Engineer: The target is the protein-export protein SecB from Rhizorhabdus wittichii.

Target sequence: MSEETGAADTLTNGEDHLPQVALIAQYVKDLSFENPSAPGIYQAPEQPKIDVQFNIGSQQAGEDVYEVALKIEIKATQGDLTAYAVELVYAGLFGIRNVPEEHLPPFLLAEAPRLLFPFARRVAADAIRDGNFPSLVLEPIDFGALYMQQAEQQTALAESQPAGEA

Starting minibinder: RIERESDDIGRLRIEIPFRDEGGILILLALNIYGPSSFSLRDVAEAAREYLASFPLSEEARRDAERQIEEALRQ

Analyst: Every structure and binding outcome here is a computed prediction rather than a measurement.

Engineer: What happens with L30→Y and Y33→F, both in the binder's second strand?

Analyst: The predicted loss is large, so the starting design remains the parent sequence. Originally, L30 rests against target F54, while Y33 touches target N55 and I56 and pairs with the I56 backbone. The variant cannot be placed reliably on SecB. A bulkier, more polar tyrosine may fit poorly beside target F54, but neither replacement is tested alone.

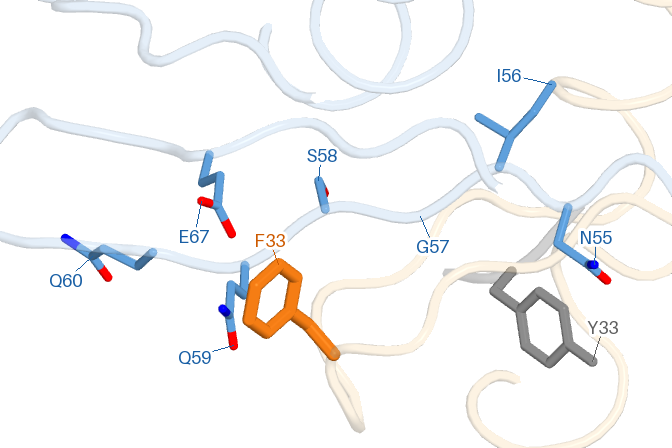
Y33→F laid onto the parent's pose near target N55 and I56, with the old side chain gray, the new one orange and target residues blue. Throughout, dashed lines are the polar contacts of just the one model drawn; the text counts only contacts that most of the models share.

Engineer: What about L25→E in that strand, S53→Q in the first helix and S57→P in a loop?

Analyst: Together they are predicted to be helpful, and all are carried forward. E25 keeps leucine's backbone bond to target I50 and its contact with target K49, whose positive charge plausibly suits glutamate. Binder position 53 still touches target F117, position 57 has no consistent partner, and binder I32 loses its packing against target L109. The credit cannot be divided.

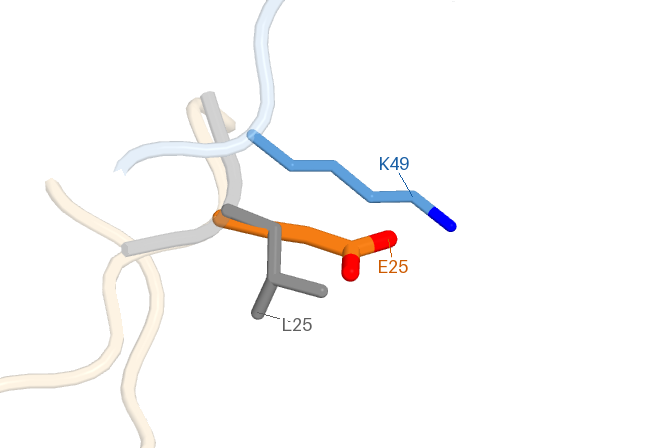
L25→E beside target K49.

Engineer: How do the loop replacements F38→L and F54→P fare?

Analyst: The modelled interaction gets much weaker, and both are dropped. L38 still reaches target P105 and L109, but proline loses the contacts that binder F54 makes with target F54 and F117, and the binder shifts. Removing a ring from this aromatic cluster is a likely cause, though the smaller L38 may contribute.

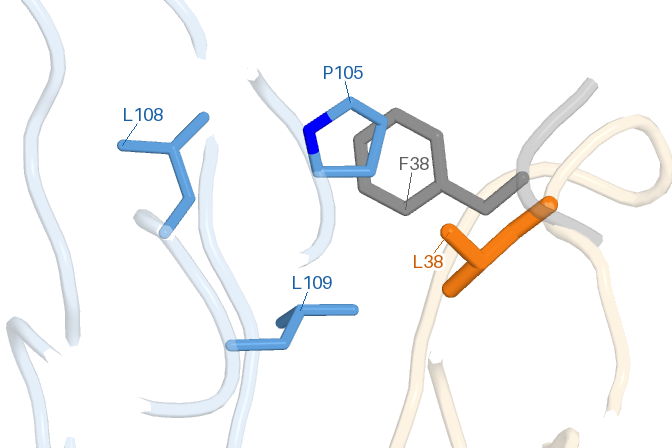
F38→L near target P105, L108 and L109.

Engineer: And E21→R in a loop, with E69→R in the second helix?

Analyst: That gives a predicted gain and becomes the parent sequence. Neither glutamate has a lasting target contact; afterward, R21 only grazes target A145 and R69 still has none. Elsewhere, binder Y50 gains target L70 while binder L28 loses target V52. The more positive overall charge may matter, but the contacts offer no clear explanation.

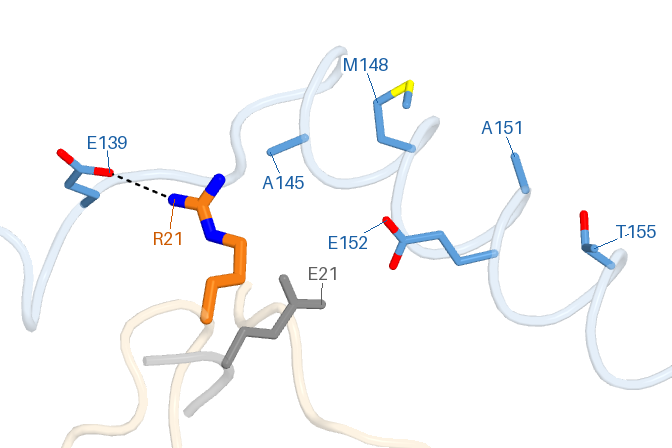
E21→R with target E139, A145, M148 and E152.

Engineer: Suppose the binder takes E5→Y near its N-terminus and E49→W in the first helix.

Analyst: The predicted effect is negative, so the parent sequence stands. Y5 reaches target S58, where glutamate has no stable contact, and W49 extends position 49's reach from target A110 to E111 and R114. Binder L28 regains target V52, but binder Y50 loses target L70. Added aromatic contact at these peripheral sites may not make up for altered central packing.

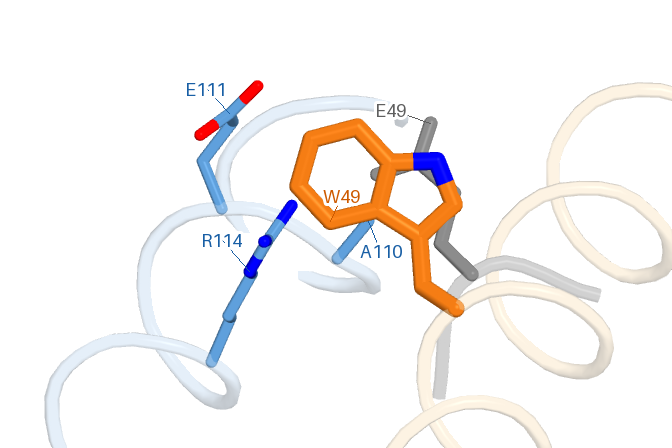
E49→W beside target A110, E111 and R114.

Engineer: What comes of D8→N in the first strand, A52→K in the first helix and L56→A in the following loop?

Analyst: They are predicted to be harmful and are left behind. Position 8 goes from brushing target S58 to brushing G57 too, and the other two stay without regular partners. However, binder Y50 trades target F54, L70 and F117 for P113, even as binder L28 recovers target V52. The replacements may indirectly change how the helix sits.

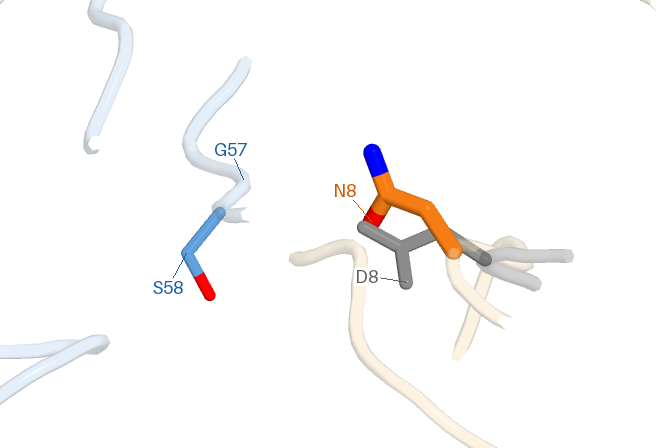
D8→N near target G57 and S58.

Engineer: How about I24→A and A29→P in the second strand?

Analyst: A large predicted loss rules out this variant. In the parent sequence, I24 touches target P48 and I50, and A29 forms backbone hydrogen bonds with target V52 and F54. The variant has no dependable placement. Proline lacks the amide hydrogen used in strand pairing, which probably disrupts the joined strands, although shortening I24 could also cost packing.

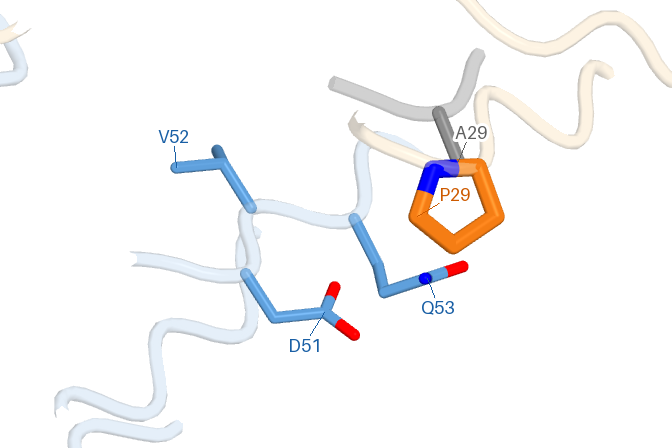
A29→P laid onto the parent's pose beside target D51, V52 and Q53.

Engineer: What if that position takes A29→T, alongside Y50→F in the first helix?

Analyst: The modelled interaction gets stronger, making this the new parent sequence. T29 preserves alanine's backbone bonds and its contact with target Q53. F50, like tyrosine, meets target F54, I56, L70 and F117. Binder L28 regains target V52, though hydrogen bonds from binder R13 to target Q53 and from binder N31 to the target F54 backbone are lost. Threonine favors strands and phenylalanine suits nonpolar surroundings, so either could be responsible.

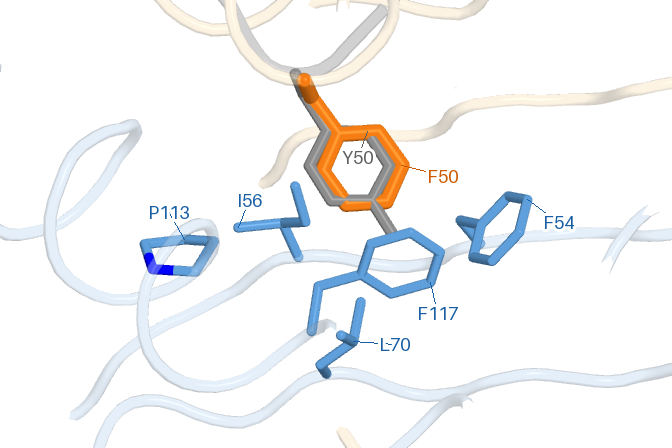
Y50→F among target F54, I56, L70, P113 and F117.

Engineer: What do D20→E in the first strand and F54→L in the loop do?

Analyst: They are predicted to be harmless but bring no advantage, so neither is kept. Position 20 skims target L136 either way. Unlike the earlier proline, L54 maintains contact with target F54 and F117, suggesting that a sizeable hydrophobic side chain can serve here without being aromatic.

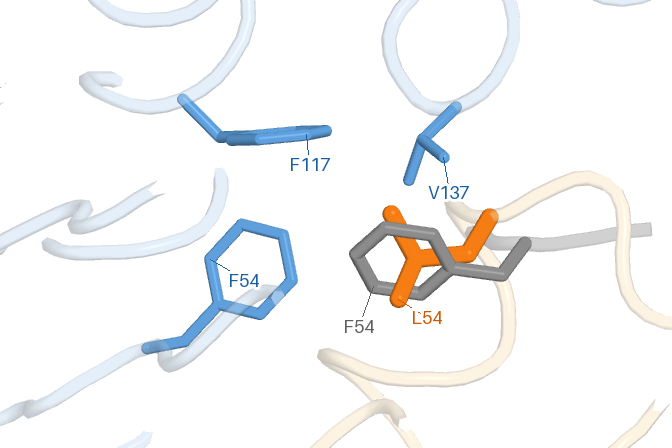
Binder F54→L near target F54, F117 and V137.

Engineer: And E25→D in the second strand, with Q53→S in the first helix?

Analyst: This pair brings a predicted loss and is set aside. D25 retains the backbone bond to target I50 but no longer lies against target K49, while S53 still touches target F117. Binder L28 and F38 also lose target V52 and L108, respectively. Since leucine and glutamate both reach K49, length may matter at position 25, though the serine's role is unresolved.

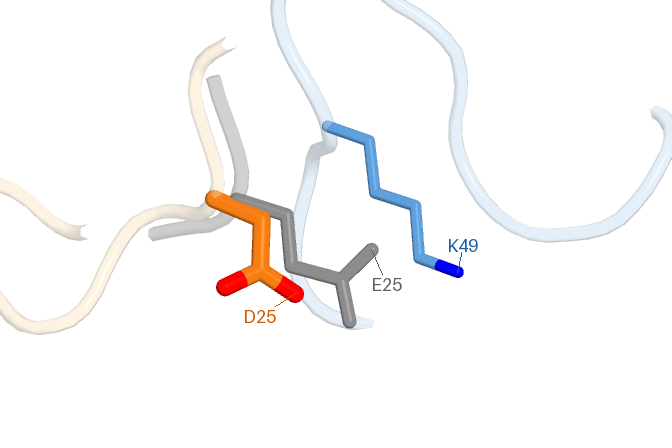
E25→D beside target K49.

Engineer: Take G23→P and I32→V in the second strand, plus E49→I in the first helix.

Analyst: The predicted effect is strongly negative, and none is adopted. Faint contacts actually become firmer: P23 with target Q47, V32 with target L109 and I49 with target A110. Meanwhile, binder I24 loses target Q47 and binder L28 loses target V52. Rigid proline might distort the strand's beginning, but the contacts hardly account for a loss this large.

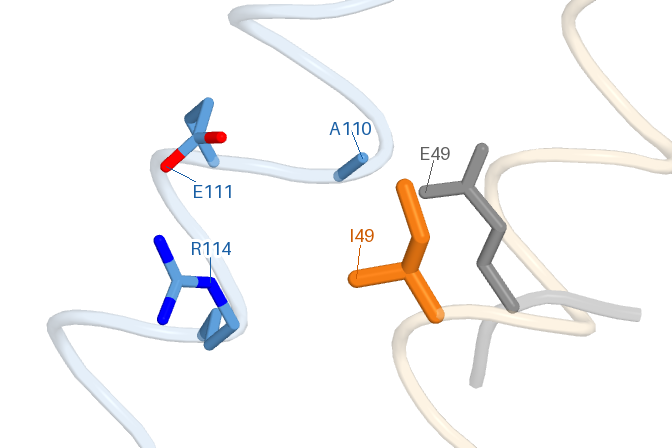
E49→I near target A110, E111 and R114.

Engineer: Where do I24→M and Y33→W, at opposite ends of the second strand, lead?

Analyst: To a weaker modelled interaction, leaving the parent sequence unchanged. M24 keeps target P48 but exchanges Q47 and L136 for I50. W33 preserves the backbone pairing with target I56 and adds a hydrogen bond to target N55, while binder N31 loses its own bond to N55. The new bond may therefore be merely a trade.

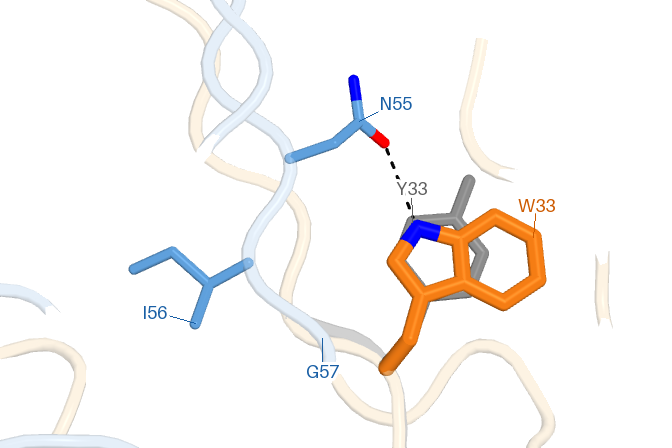
Y33→W near target N55, I56 and G57, with the old binder laid onto the new pose.

Engineer: What is the result of L28→W in the second strand and Q53→D in the first helix?

Analyst: The combination is predicted to be very harmful and is discarded. L28 touches target V52 and F54, whereas tryptophan keeps only F54. Binder position 53 gives up target F117 for a salt bridge with target R114. That charge pair apparently cannot offset the changed hydrophobic packing, though either replacement could dominate.

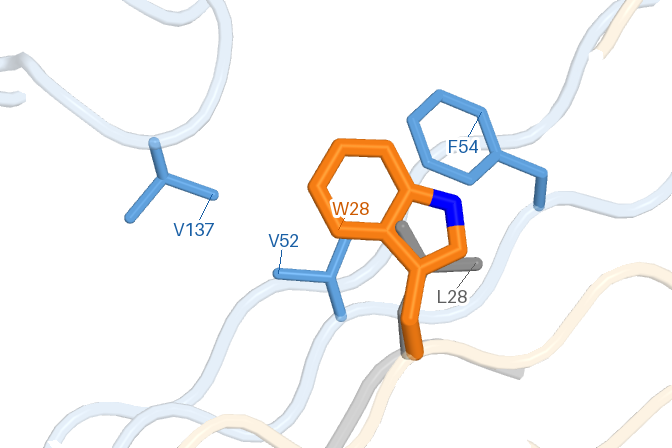
L28→W near target V52, F54 and V137.

Engineer: How does the binder respond to R4→A near the N-terminus, D8→N in the first strand and I32→L in the second?

Analyst: The predicted effect is neutral, so the parent sequence stays. Position 4 has no persistent contact either way. Glancing contacts give way to a hydrogen bond from N8 to the target S58 backbone and packing of L32 against target I56. Binder L28 and F38 lose target V52 and L108, perhaps cancelling the gains. This also suggests that D8→N alone need not explain its earlier variant's loss.

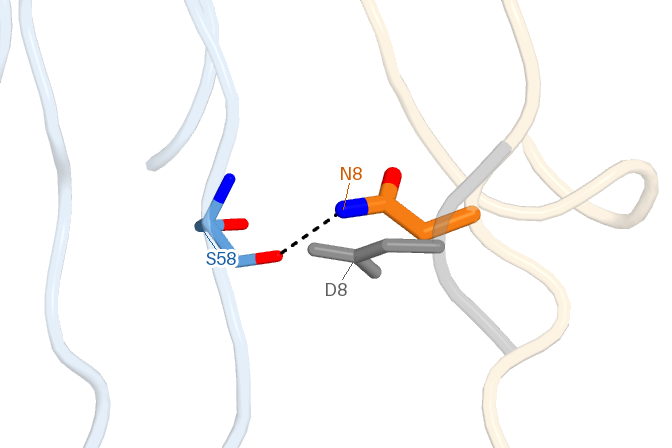
D8→N beside target S58.

Engineer: What about L28→M in the second strand with F50→L in the first helix?

Analyst: The modelled interaction gets far weaker, and neither is retained. M28 holds target F54 but loses V52. L50 keeps target I56 and gains P113, yet gives up target F54, L70 and F117. Leucine seems too small to span the patch that an aromatic ring covers, although methionine may share the blame.

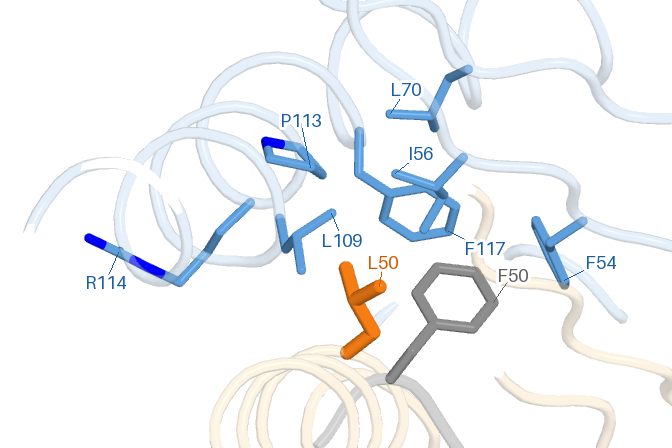
F50→L among target F54, I56, L70, P113 and F117.

Engineer: And I2→V in the N-terminal loop, with D8→S in the first strand?

Analyst: The modelled interaction is essentially unchanged, and the parent sequence is kept. Valine loses isoleucine's contacts with target N55 and A69, while serine, like aspartate, only brushes target S58. Those N-terminal contacts appear to contribute little.

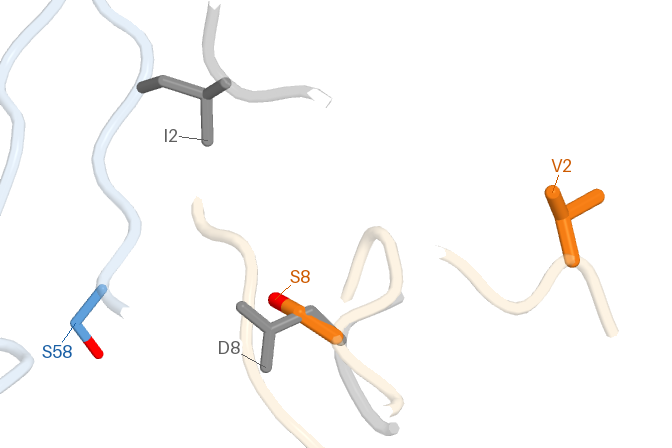
I2→V and D8→S with target S58, the old binder laid onto the new pose.

Engineer: Which design is best overall?

Analyst: The one carrying E21→R, L25→E, A29→T, Y50→F, S53→Q, S57→P and E69→R. It shows a large predicted gain over the start, and its interface is modelled with confidence.

Final sequence: RIERESDDIGRLRIEIPFRDRGGIEILLTLNIYGPSSFSLRDVAEAAREFLAQFPLPEEARRDAERQIREALRQ

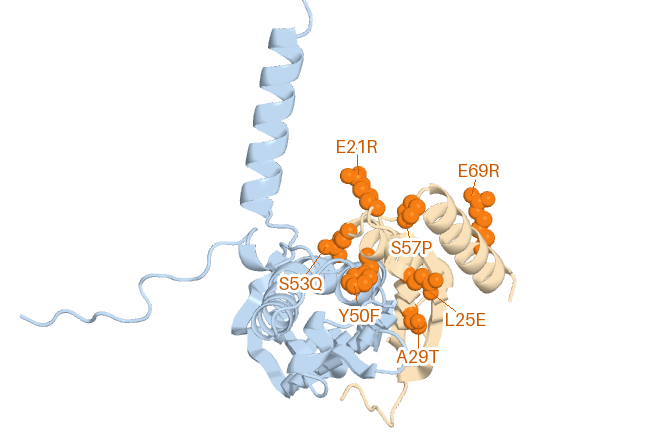
The whole final complex, with the target pale blue, the binder pale orange and side chains that differ from the start as orange spheres.

Engineer: What does this target want from a binder?

Analyst: The predictions favor a strand that pairs with target I50 through I56, using the backbones of binder positions 25, 27, 29, 31 and 33. Along it, they favor glutamate at 25 within reach of target K49, threonine or alanine at 29, and leucines at 28 and 30 against target V52, F54 and I56.

They also favor hydrophobic cover beside that strand: an aromatic ring at binder position 50 spanning target F54, I56, L70 and F117, and phenylalanine or leucine at binder position 54. In the best design, binder Q53 also meets target F117, while binder F38 and A46 cover target L109.

The predictions disfavor variants with proline in the pairing strand or at binder position 54, bulky rings at 28 or 30, leucine at 50, aspartate at 25 or 53, or large hydrophobic residues at 49. Because the replacements come in groups, these individual preferences remain inferences. Across them, preserving strand pairing and central packing appears more valuable than adding contacts at the edges.